User: My target is a VapC family toxin from a Burkholderiales type II toxin-antitoxin system.

Target: MSADLLEGGYLLDTNVLSELMREAPAPEVLHWFAAQTSNRLYTCTINQAETLAGIAVLPAGKRRDALARAAQQIFEDGFAGRCLAFGSGSAEQFALVIAQRKRMGRPIEAVDAQVAAVALAAHLKLVTRNAKDFAGIDSLEVINPWQPH

Starting minibinder: MSNSENVEMAYLFSLVPLILMLGSFAEAMGLDDEEAEEFFDVIEEAFKDALEDAESMEEAYEILKEFKEEVKEAYEEYKESGNFEELLRRFRR

Co-folded model of the target and the binder:
């Protein structure tokens, strides 16, 4: 086990990425983000897909094309090697997450379960505004940077 | 090395709101496709240059905030002058 697992890495959910793309991000989110080392920041292809889809539905034109290029650079350059895929490596965690939430009577959306599964499989803490959406998932640490304690 | 990567991340995230602002200005100025592309390219390059000496993510975001205000001021001057080339000249090397 590497020393990085003791300090932990972070998987950034789509709502955190979106906040950092705002003209004036919430100060507590910006402060949290600025305190991190970039090589410990991860995201996943599900968050990438949500971001790219949000741009793809905008009116066609030079603005949309420029936004698409900027978003691509975030995922390819900013998160180079740290944009993790949901796949066979996280499938078991996905099944456990689904089952845990079903037993609680609080089923989780499939997209959120995929994000949680990627975080669990990679031993990452999940960073999201919507911490309640991930409640009760064993071994998953969830951080809401809008609430900095 | 982690410092340069952190500043690069701040730059990359900040391109999104910058492009949204520039798009609104380009539309309001009635720029054609070629003019709009030049407008984006010139301003984005100046933005990247403004970050060249940033030493932290927090410093990078402060520089970004000040840079966005400079672009807004230049646009306000353009509204009175109508001089697109003068606006671009403000940001060219």
């Amino acid at each position: 086990m590497s020393a990085d697992l003791l300090e932990g890495g972070y998987l950034l959910d789509t709502n955190v990425l979106s906040e950092l793309m705002r003209e004036a991000p919430a100060p507590e989110v910006l402060h949290w983000f600025a305190a991190q080392t970039s090589n410990r920041l991860y995201t996943c292809t599900i968050n990438q897909a949500e971001t790219l889809a949000g741009i793809a539905v905008l009116p066609a034109g030079k603005r949309r094309d420029a936004l698409a290029r900027a978003a691509q650079q975030i995922f390819e350059d900013g998160f180079a090697g740290r944009c993790l895929a949901f796949g066979s490596g996280s499938a078991e965690q996905f099944a456990l997450v689904i089952a845990q939430r079903k037993r609680m009577g609080r089923p989780i959306e499939a997209v959120d379960a995929q994000v949680a599964a990627v975080a669990l499989a990679a031993h990452l803490k999940l960073v999201t505004r919507n911490a309640k959406d991930f409640a009760g998932i064993d071994s998953l640490e969830v951080i809401n940077p809008w609430q900095p304690h | 090395m982690s410092n340069s990567e952190n500043v690069e991340m701040a730059y990359l995230f900040s391109l999104v709101p910058l492009i949204l602002m520039l798009g609104s200005f380009a539309e309001a100025m009635g720029l054609d496709d070629e003019e709009a592309e030049e407008f984006f390219d010139v301003i984005e390059e100046a933005f990247k240059d403004a970050l060249e000496d940033a030493e932290s993510m927090e410093e990078a975001y402060e520089i970004l905030k000040e840079f966005k205000e400079e672009v807004k001021e230049a646009y306000e001057e353009y509204k009175e002058s109508g001089n697109f080339e003068e606006l671009l000249r403000r940001f060219r090397r």

Where does the binder sit?

Reply: On a mostly helical surface, where target Leu17, Met21, Phe33 and Ile74 form a hydrophobic patch, with Ser38 and Lys62 offering polar contacts. All structures and binding outcomes here are computed predictions, not measurements. Each mutant is compared with the template, the best binder so far.

User: Characterise the outcome of the binder edits Phe40→Tyr and Leu64→Phe.

Reply: Improved predicted binding, making this the template. Phe40 lay against target Lys62 and Ala66, whereas Tyr40 only grazes target Arg63. Neither residue at 64 makes steady contact, so the contacts don't explain the gain.

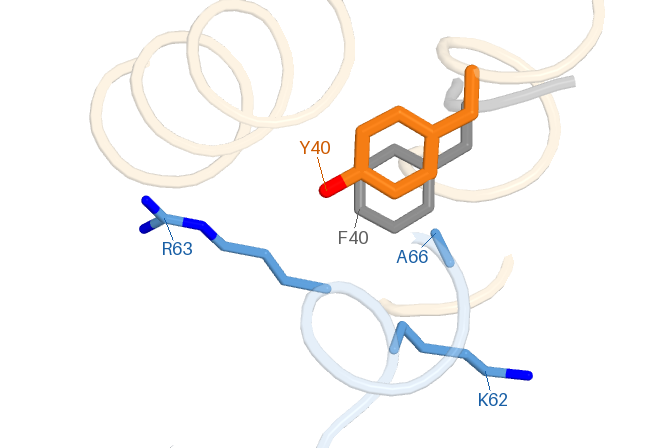
Phe40→Tyr, with the old side chain gray, the new orange, and target Lys62, Arg63 and Ala66 blue. Each close-up shows one of several predicted models, with close polar atoms joined by dashes; a bond that most other predictions lack is treated as absent in the text.

User: If I introduce Pro17→Met, Glu37→Asp and Glu58→Phe, does binding go down?

Reply: Yes, it is predicted to drop sharply. All three keep their partners, including the salt bridge from 37 to target Lys62, though binder Leu12 leaves target Asp77. The cause is unclear.

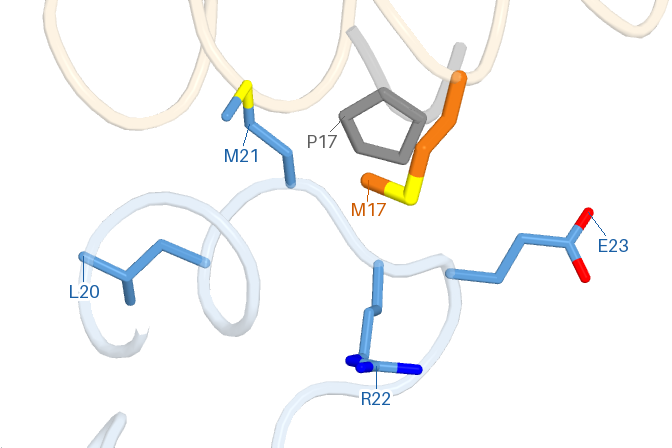
Pro17→Met beside target Met21, Arg22 and Glu23.

User: Is Ile19→Phe an upgrade or a downgrade?

Reply: A predicted downgrade. The ring keeps target Ala66 but trades Leu67 for Arg69 and Ala70, and binder Asn6 loses its hydrogen bonds to target Ser38. The extra bulk may shift the first helix.

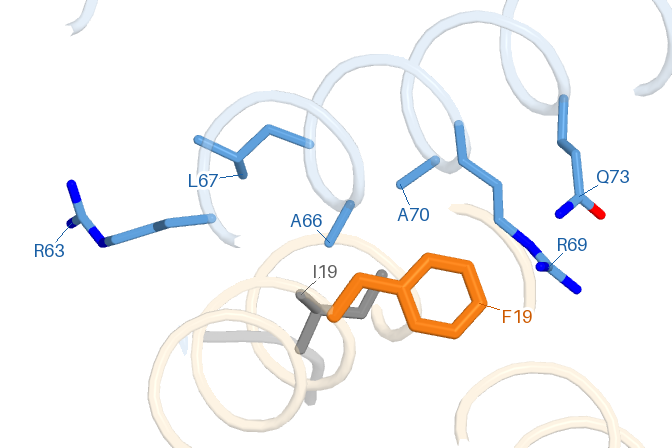
Ile19→Phe among target Ala66, Leu67, Arg69 and Ala70.

User: What is the outcome of Asn6→Gln?

Reply: Improved modelled binding, and the edit is kept. Asn6 hydrogen-bonded to target Ser38; the longer Gln6 rests on target Ala34. Binder Met1 gains a backbone hydrogen bond with target Gln36, so the N-terminus may settle better.

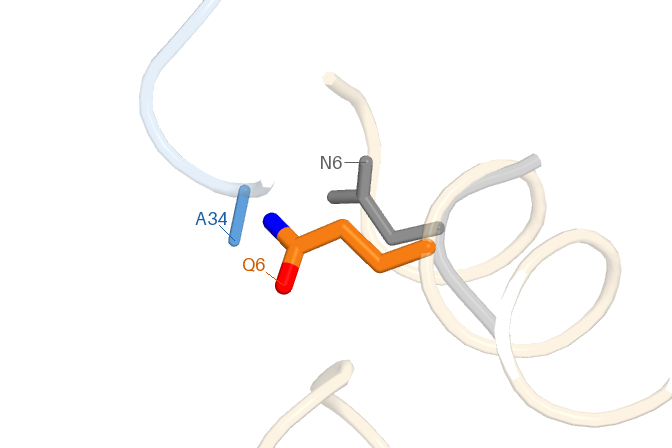
Asn6→Gln near target Ala34, with the old binder overlaid on the new pose.

User: Do Phe13→Leu and Tyr40→Phe lower binding?

Reply: Yes, predicted binding falls steeply. Leu13 no longer reaches target Leu17, suggesting it underfills the hydrophobic patch. Phe40 adds contact with target Ala66, but its share in the result can't be separated.

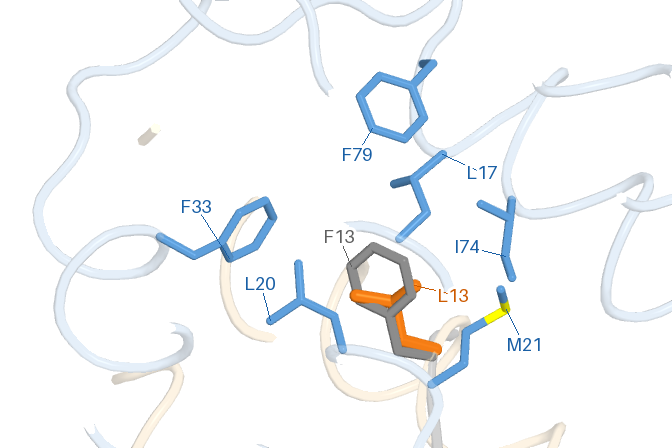
Phe13→Leu facing target Leu17, Met21, Phe33 and Ile74.

User: Glu5→Gln, Leu12→Lys and Asp33→Asn: upgrade or downgrade?

Reply: Neither; a predicted sideways move, so the template stays. Gln5 still hydrogen-bonds to target Ser38, and Asn33 still meets target Lys62. Lys12 keeps target Gln73, Ile74 and Asp77 and adds Gly78, its hydrocarbon stem perhaps standing in for leucine.

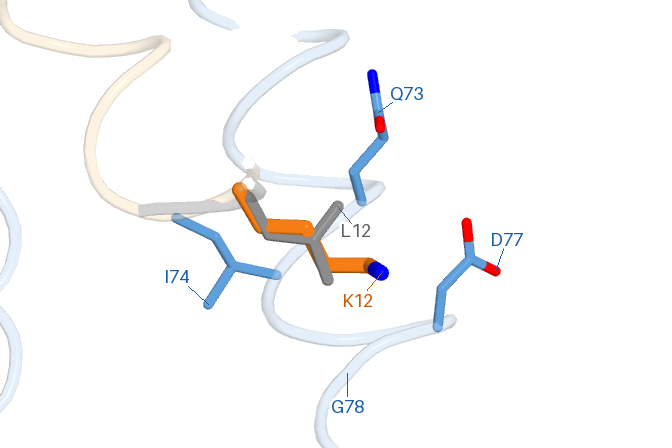
Leu12→Lys beside target Gln73, Ile74, Asp77 and Gly78.

User: Characterise the mutant with Glu5→Gln, Met9→His and Asp33→Tyr.

Reply: Essentially unchanged predicted binding, so these aren't kept. Gln5 only brushes target Ser38, His9 holds target Phe33 and Gly78 but loses Phe79, and Tyr33 stays against target Lys62.

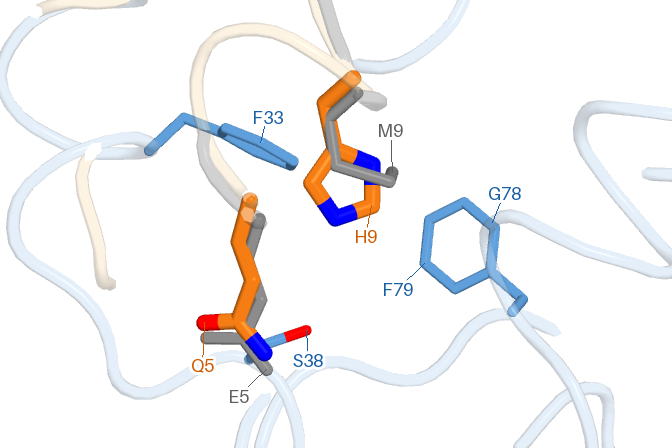
Met9→His and Glu5→Gln near target Phe33, Ser38, Gly78 and Phe79.

User: With Gln6→Val, Met57→Leu and Glu58→Asn, does binding go down?

Reply: Yes, it is expected to drop. Leu57 keeps methionine's partners, but Val6 loses target Ala34, and Asn58 loses target Leu30 and the hydrogen bond to His31. Both may be too short.

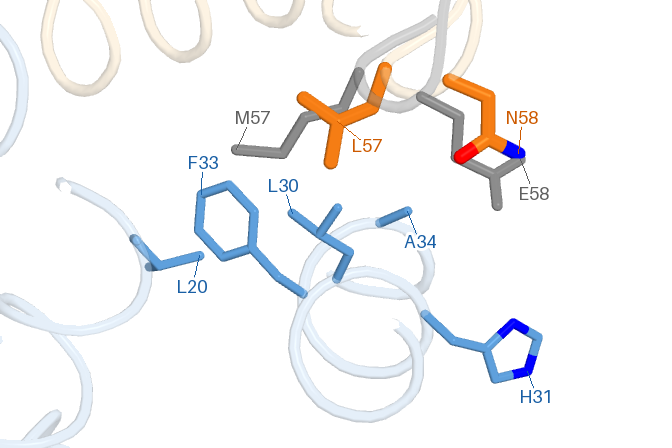
Met57→Leu and Glu58→Asn by target Leu30, His31, Phe33 and Ala34.

User: Are Leu12→Asp, Pro17→Arg and Met57→Val a step up or down?

Reply: A large predicted step down. Asp12 puts a negative charge near target Asp77, and Val57 loses target Leu30, while Arg17 keeps proline's neighbours. Repulsion and poorer packing could both contribute.

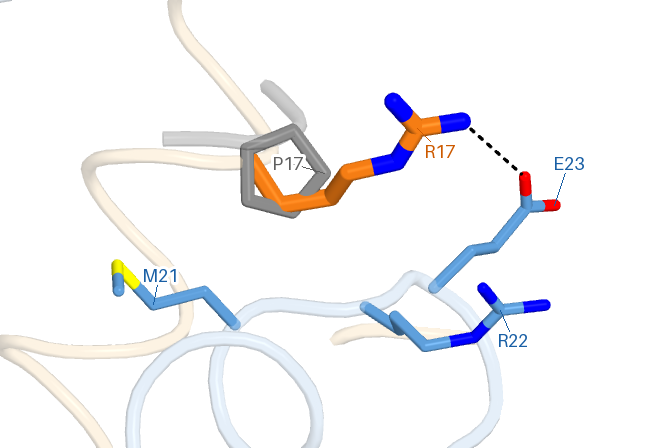
Pro17→Arg beside target Met21, Arg22 and Glu23.

User: How does Met9→Ile fare?

Reply: Impaired predicted binding. Methionine reached target Phe33, Gly78 and Phe79; isoleucine makes no steady contact. Shorter and branched near the backbone, it probably cannot span the gap.

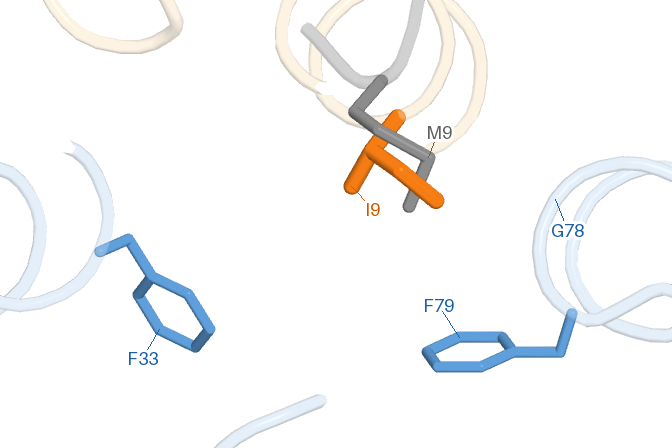
Met9→Ile opposite target Phe33, Gly78 and Phe79.

User: Would Pro17→Leu, Met57→Thr and Lys68→Ala reduce binding?

Reply: Yes, greatly in the prediction, which cannot place this binder reliably. Alanine can't reproduce Lys68's salt bridge to target Glu23, and threonine offers target Leu30 less hydrophobic surface, but the new contacts are unknown.

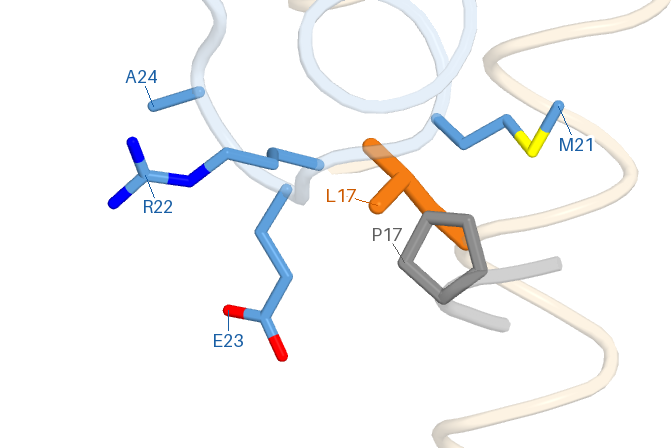
Pro17→Leu, overlaid on the template's pose, near target Met21, Arg22 and Glu23.

User: Is Pro17→Ile alone an upgrade or a downgrade?

Reply: A computed downgrade. Isoleucine still meets target Met21, Arg22 and Glu23, so lost contacts don't explain it. Proline's compact ring, or its effect on helix shape, may matter.

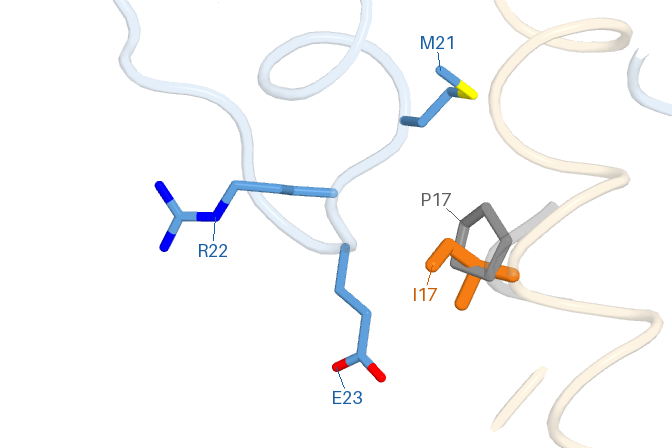
Pro17→Ile against target Met21, Arg22 and Glu23.

User: Characterise Asp33→Trp with Met57→Trp.

Reply: Impaired modelled binding. Trp33 stays on target Lys62, while Trp57 trades target Ala34 for target Leu20. Binder Tyr61 loses its hydrogen bond to that leucine's backbone and its contact with target Leu30, suggesting crowding.

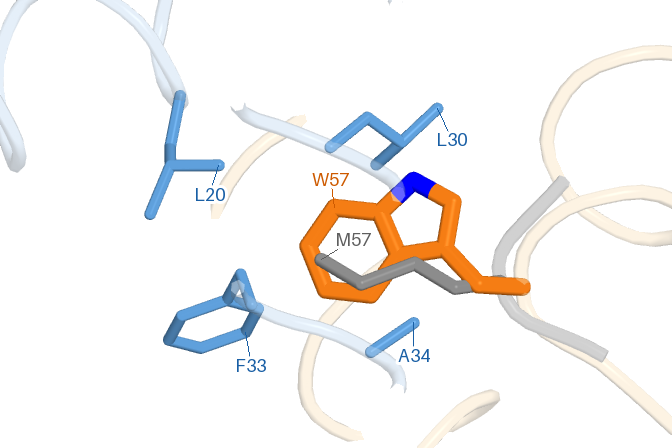
Met57→Trp among target Leu20, Leu30, Phe33 and Ala34.

User: If I introduce Met57→Asn and Glu58→Val, does binding fall?

Reply: Yes, the predicted loss is large. Both positions let go of target Leu30, and the hydrogen bond to target His31 disappears. Polar asparagine probably suits this greasy surface poorly, and valine's side chain cannot hydrogen-bond.

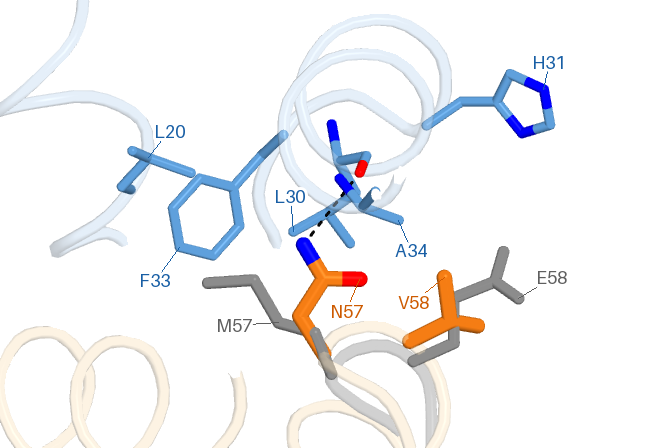
Met57→Asn and Glu58→Val by target Leu30, His31, Phe33 and Ala34.

User: Leu20→Ala, Ala28→Glu and Glu52→Lys: upgrade or downgrade?

Reply: A predicted upgrade, and the new template. Binder position 20 exchanges packing against target Leu67 for a backbone hydrogen bond to target Arg63, perhaps because alanine allows a closer approach. Positions 28 and 52 make no steady contact, though their charges could contribute.

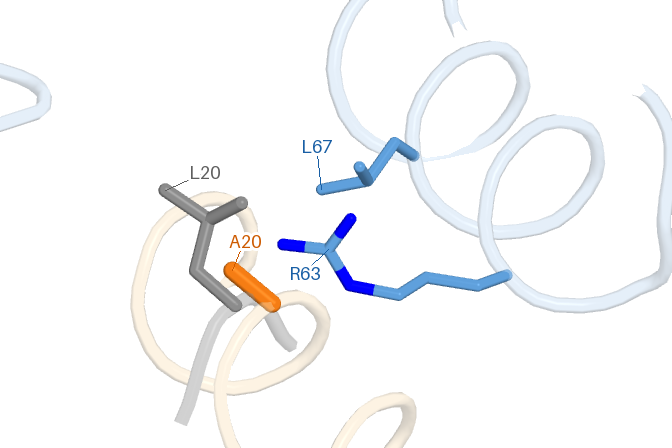
Leu20→Ala near target Arg63 and Leu67.

User: What is the outcome of Met1→Val?

Reply: Impaired predicted binding. Met1 lay against target Phe33, Ala34 and Ser38; Val1 moves to target Arg40 and Leu41, with rearranged backbone hydrogen bonds. Binder Met9 and Phe13 also lose target Phe33, which may be the real cost.

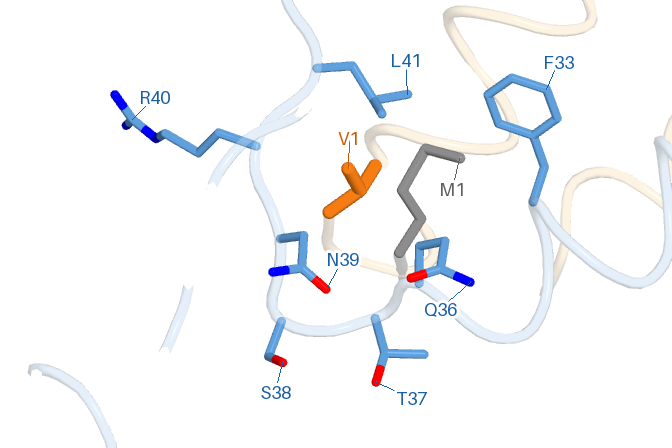
Met1→Val near target Phe33, Gln36, Arg40 and Leu41.

User: Do Met9→Gln, Phe13→Tyr and Tyr40→Lys weaken binding?

Reply: Yes, severely in the prediction, with no trustworthy pose to inspect. Met9 and Phe13 both covered target Phe33, and Tyr40 touched target Ala66. Making all three more polar may be too much.

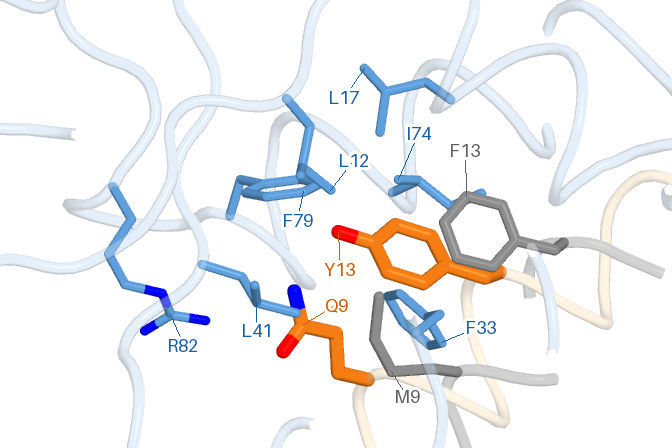
Phe13→Tyr and Met9→Gln with target Leu17, Phe33, Ile74 and Phe79.

User: Is Phe13→Tyr with Ala36→Val an upgrade or a downgrade?

Reply: Neither; predicted binding holds about level, and the template stays. Tyr13 keeps phenylalanine's partners, and position 36 still only skims target Lys62. Tyrosine alone therefore seems unlikely to explain the previous mutant.

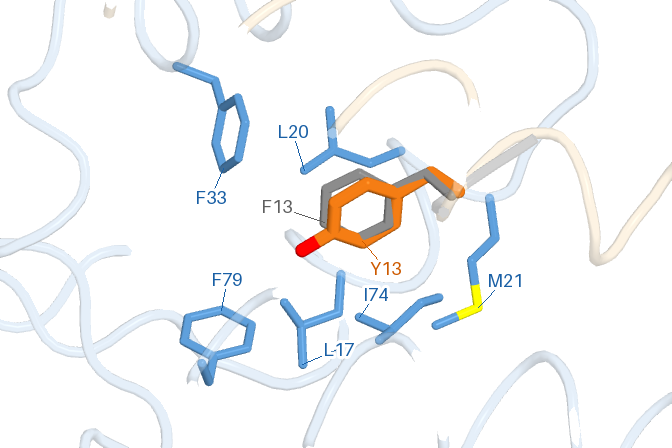
Phe13→Tyr facing target Leu17, Met21, Phe33 and Ile74.

User: Which design is best overall?

Reply: The one carrying Asn6→Gln, Leu20→Ala, Ala28→Glu, Phe40→Tyr, Glu52→Lys and Leu64→Phe. It is predicted to bind far better than the start, with a confidently modelled interface.

Its sequence: MSNSEQVEMAYLFSLVPLIAMLGSFAEEMGLDDEEAEEFYDVIEEAFKDALKDAESMEEAYEIFKEFKEEVKEAYEEYKESGNFEELLRRFRR

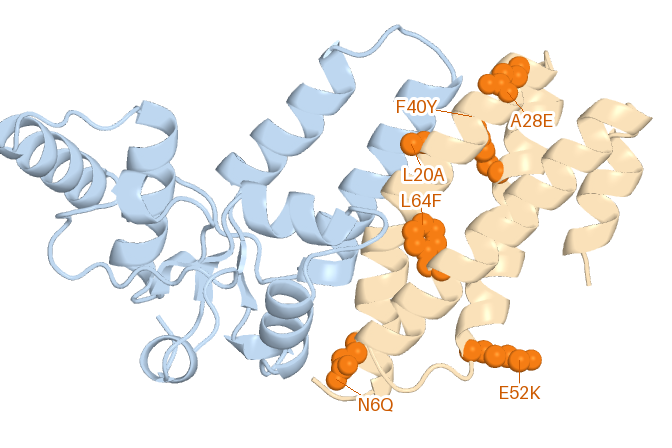
The whole complex, target pale blue and binder pale orange, with side chains that differ from the start as orange spheres.

User: What does this target want from a binder?

Reply: The predictions favor a hydrophobic first helix, with an aromatic ring at 13 for the patch around target Met21 and Phe33, methionines at 1 and 9 reaching that same Phe33, and Pro17 and Ile19 further along. They also favor Gln6 against target Ala34 and possibly a small residue at 20.

On the third helix, they favor a medium-sized hydrophobe at 57 against target Leu30, with Glu58 hydrogen-bonding to target His31, Tyr61 to the target backbone, and Lys68 pairing with target Glu23, though no single edit isolates these.

They disfavor short branched side chains at 1 and 9, replacing Pro17, and phenylalanine at 19. Combined edits also caution against leucine at 13, polar or oversized residues at 57, and negative charge facing target Asp77.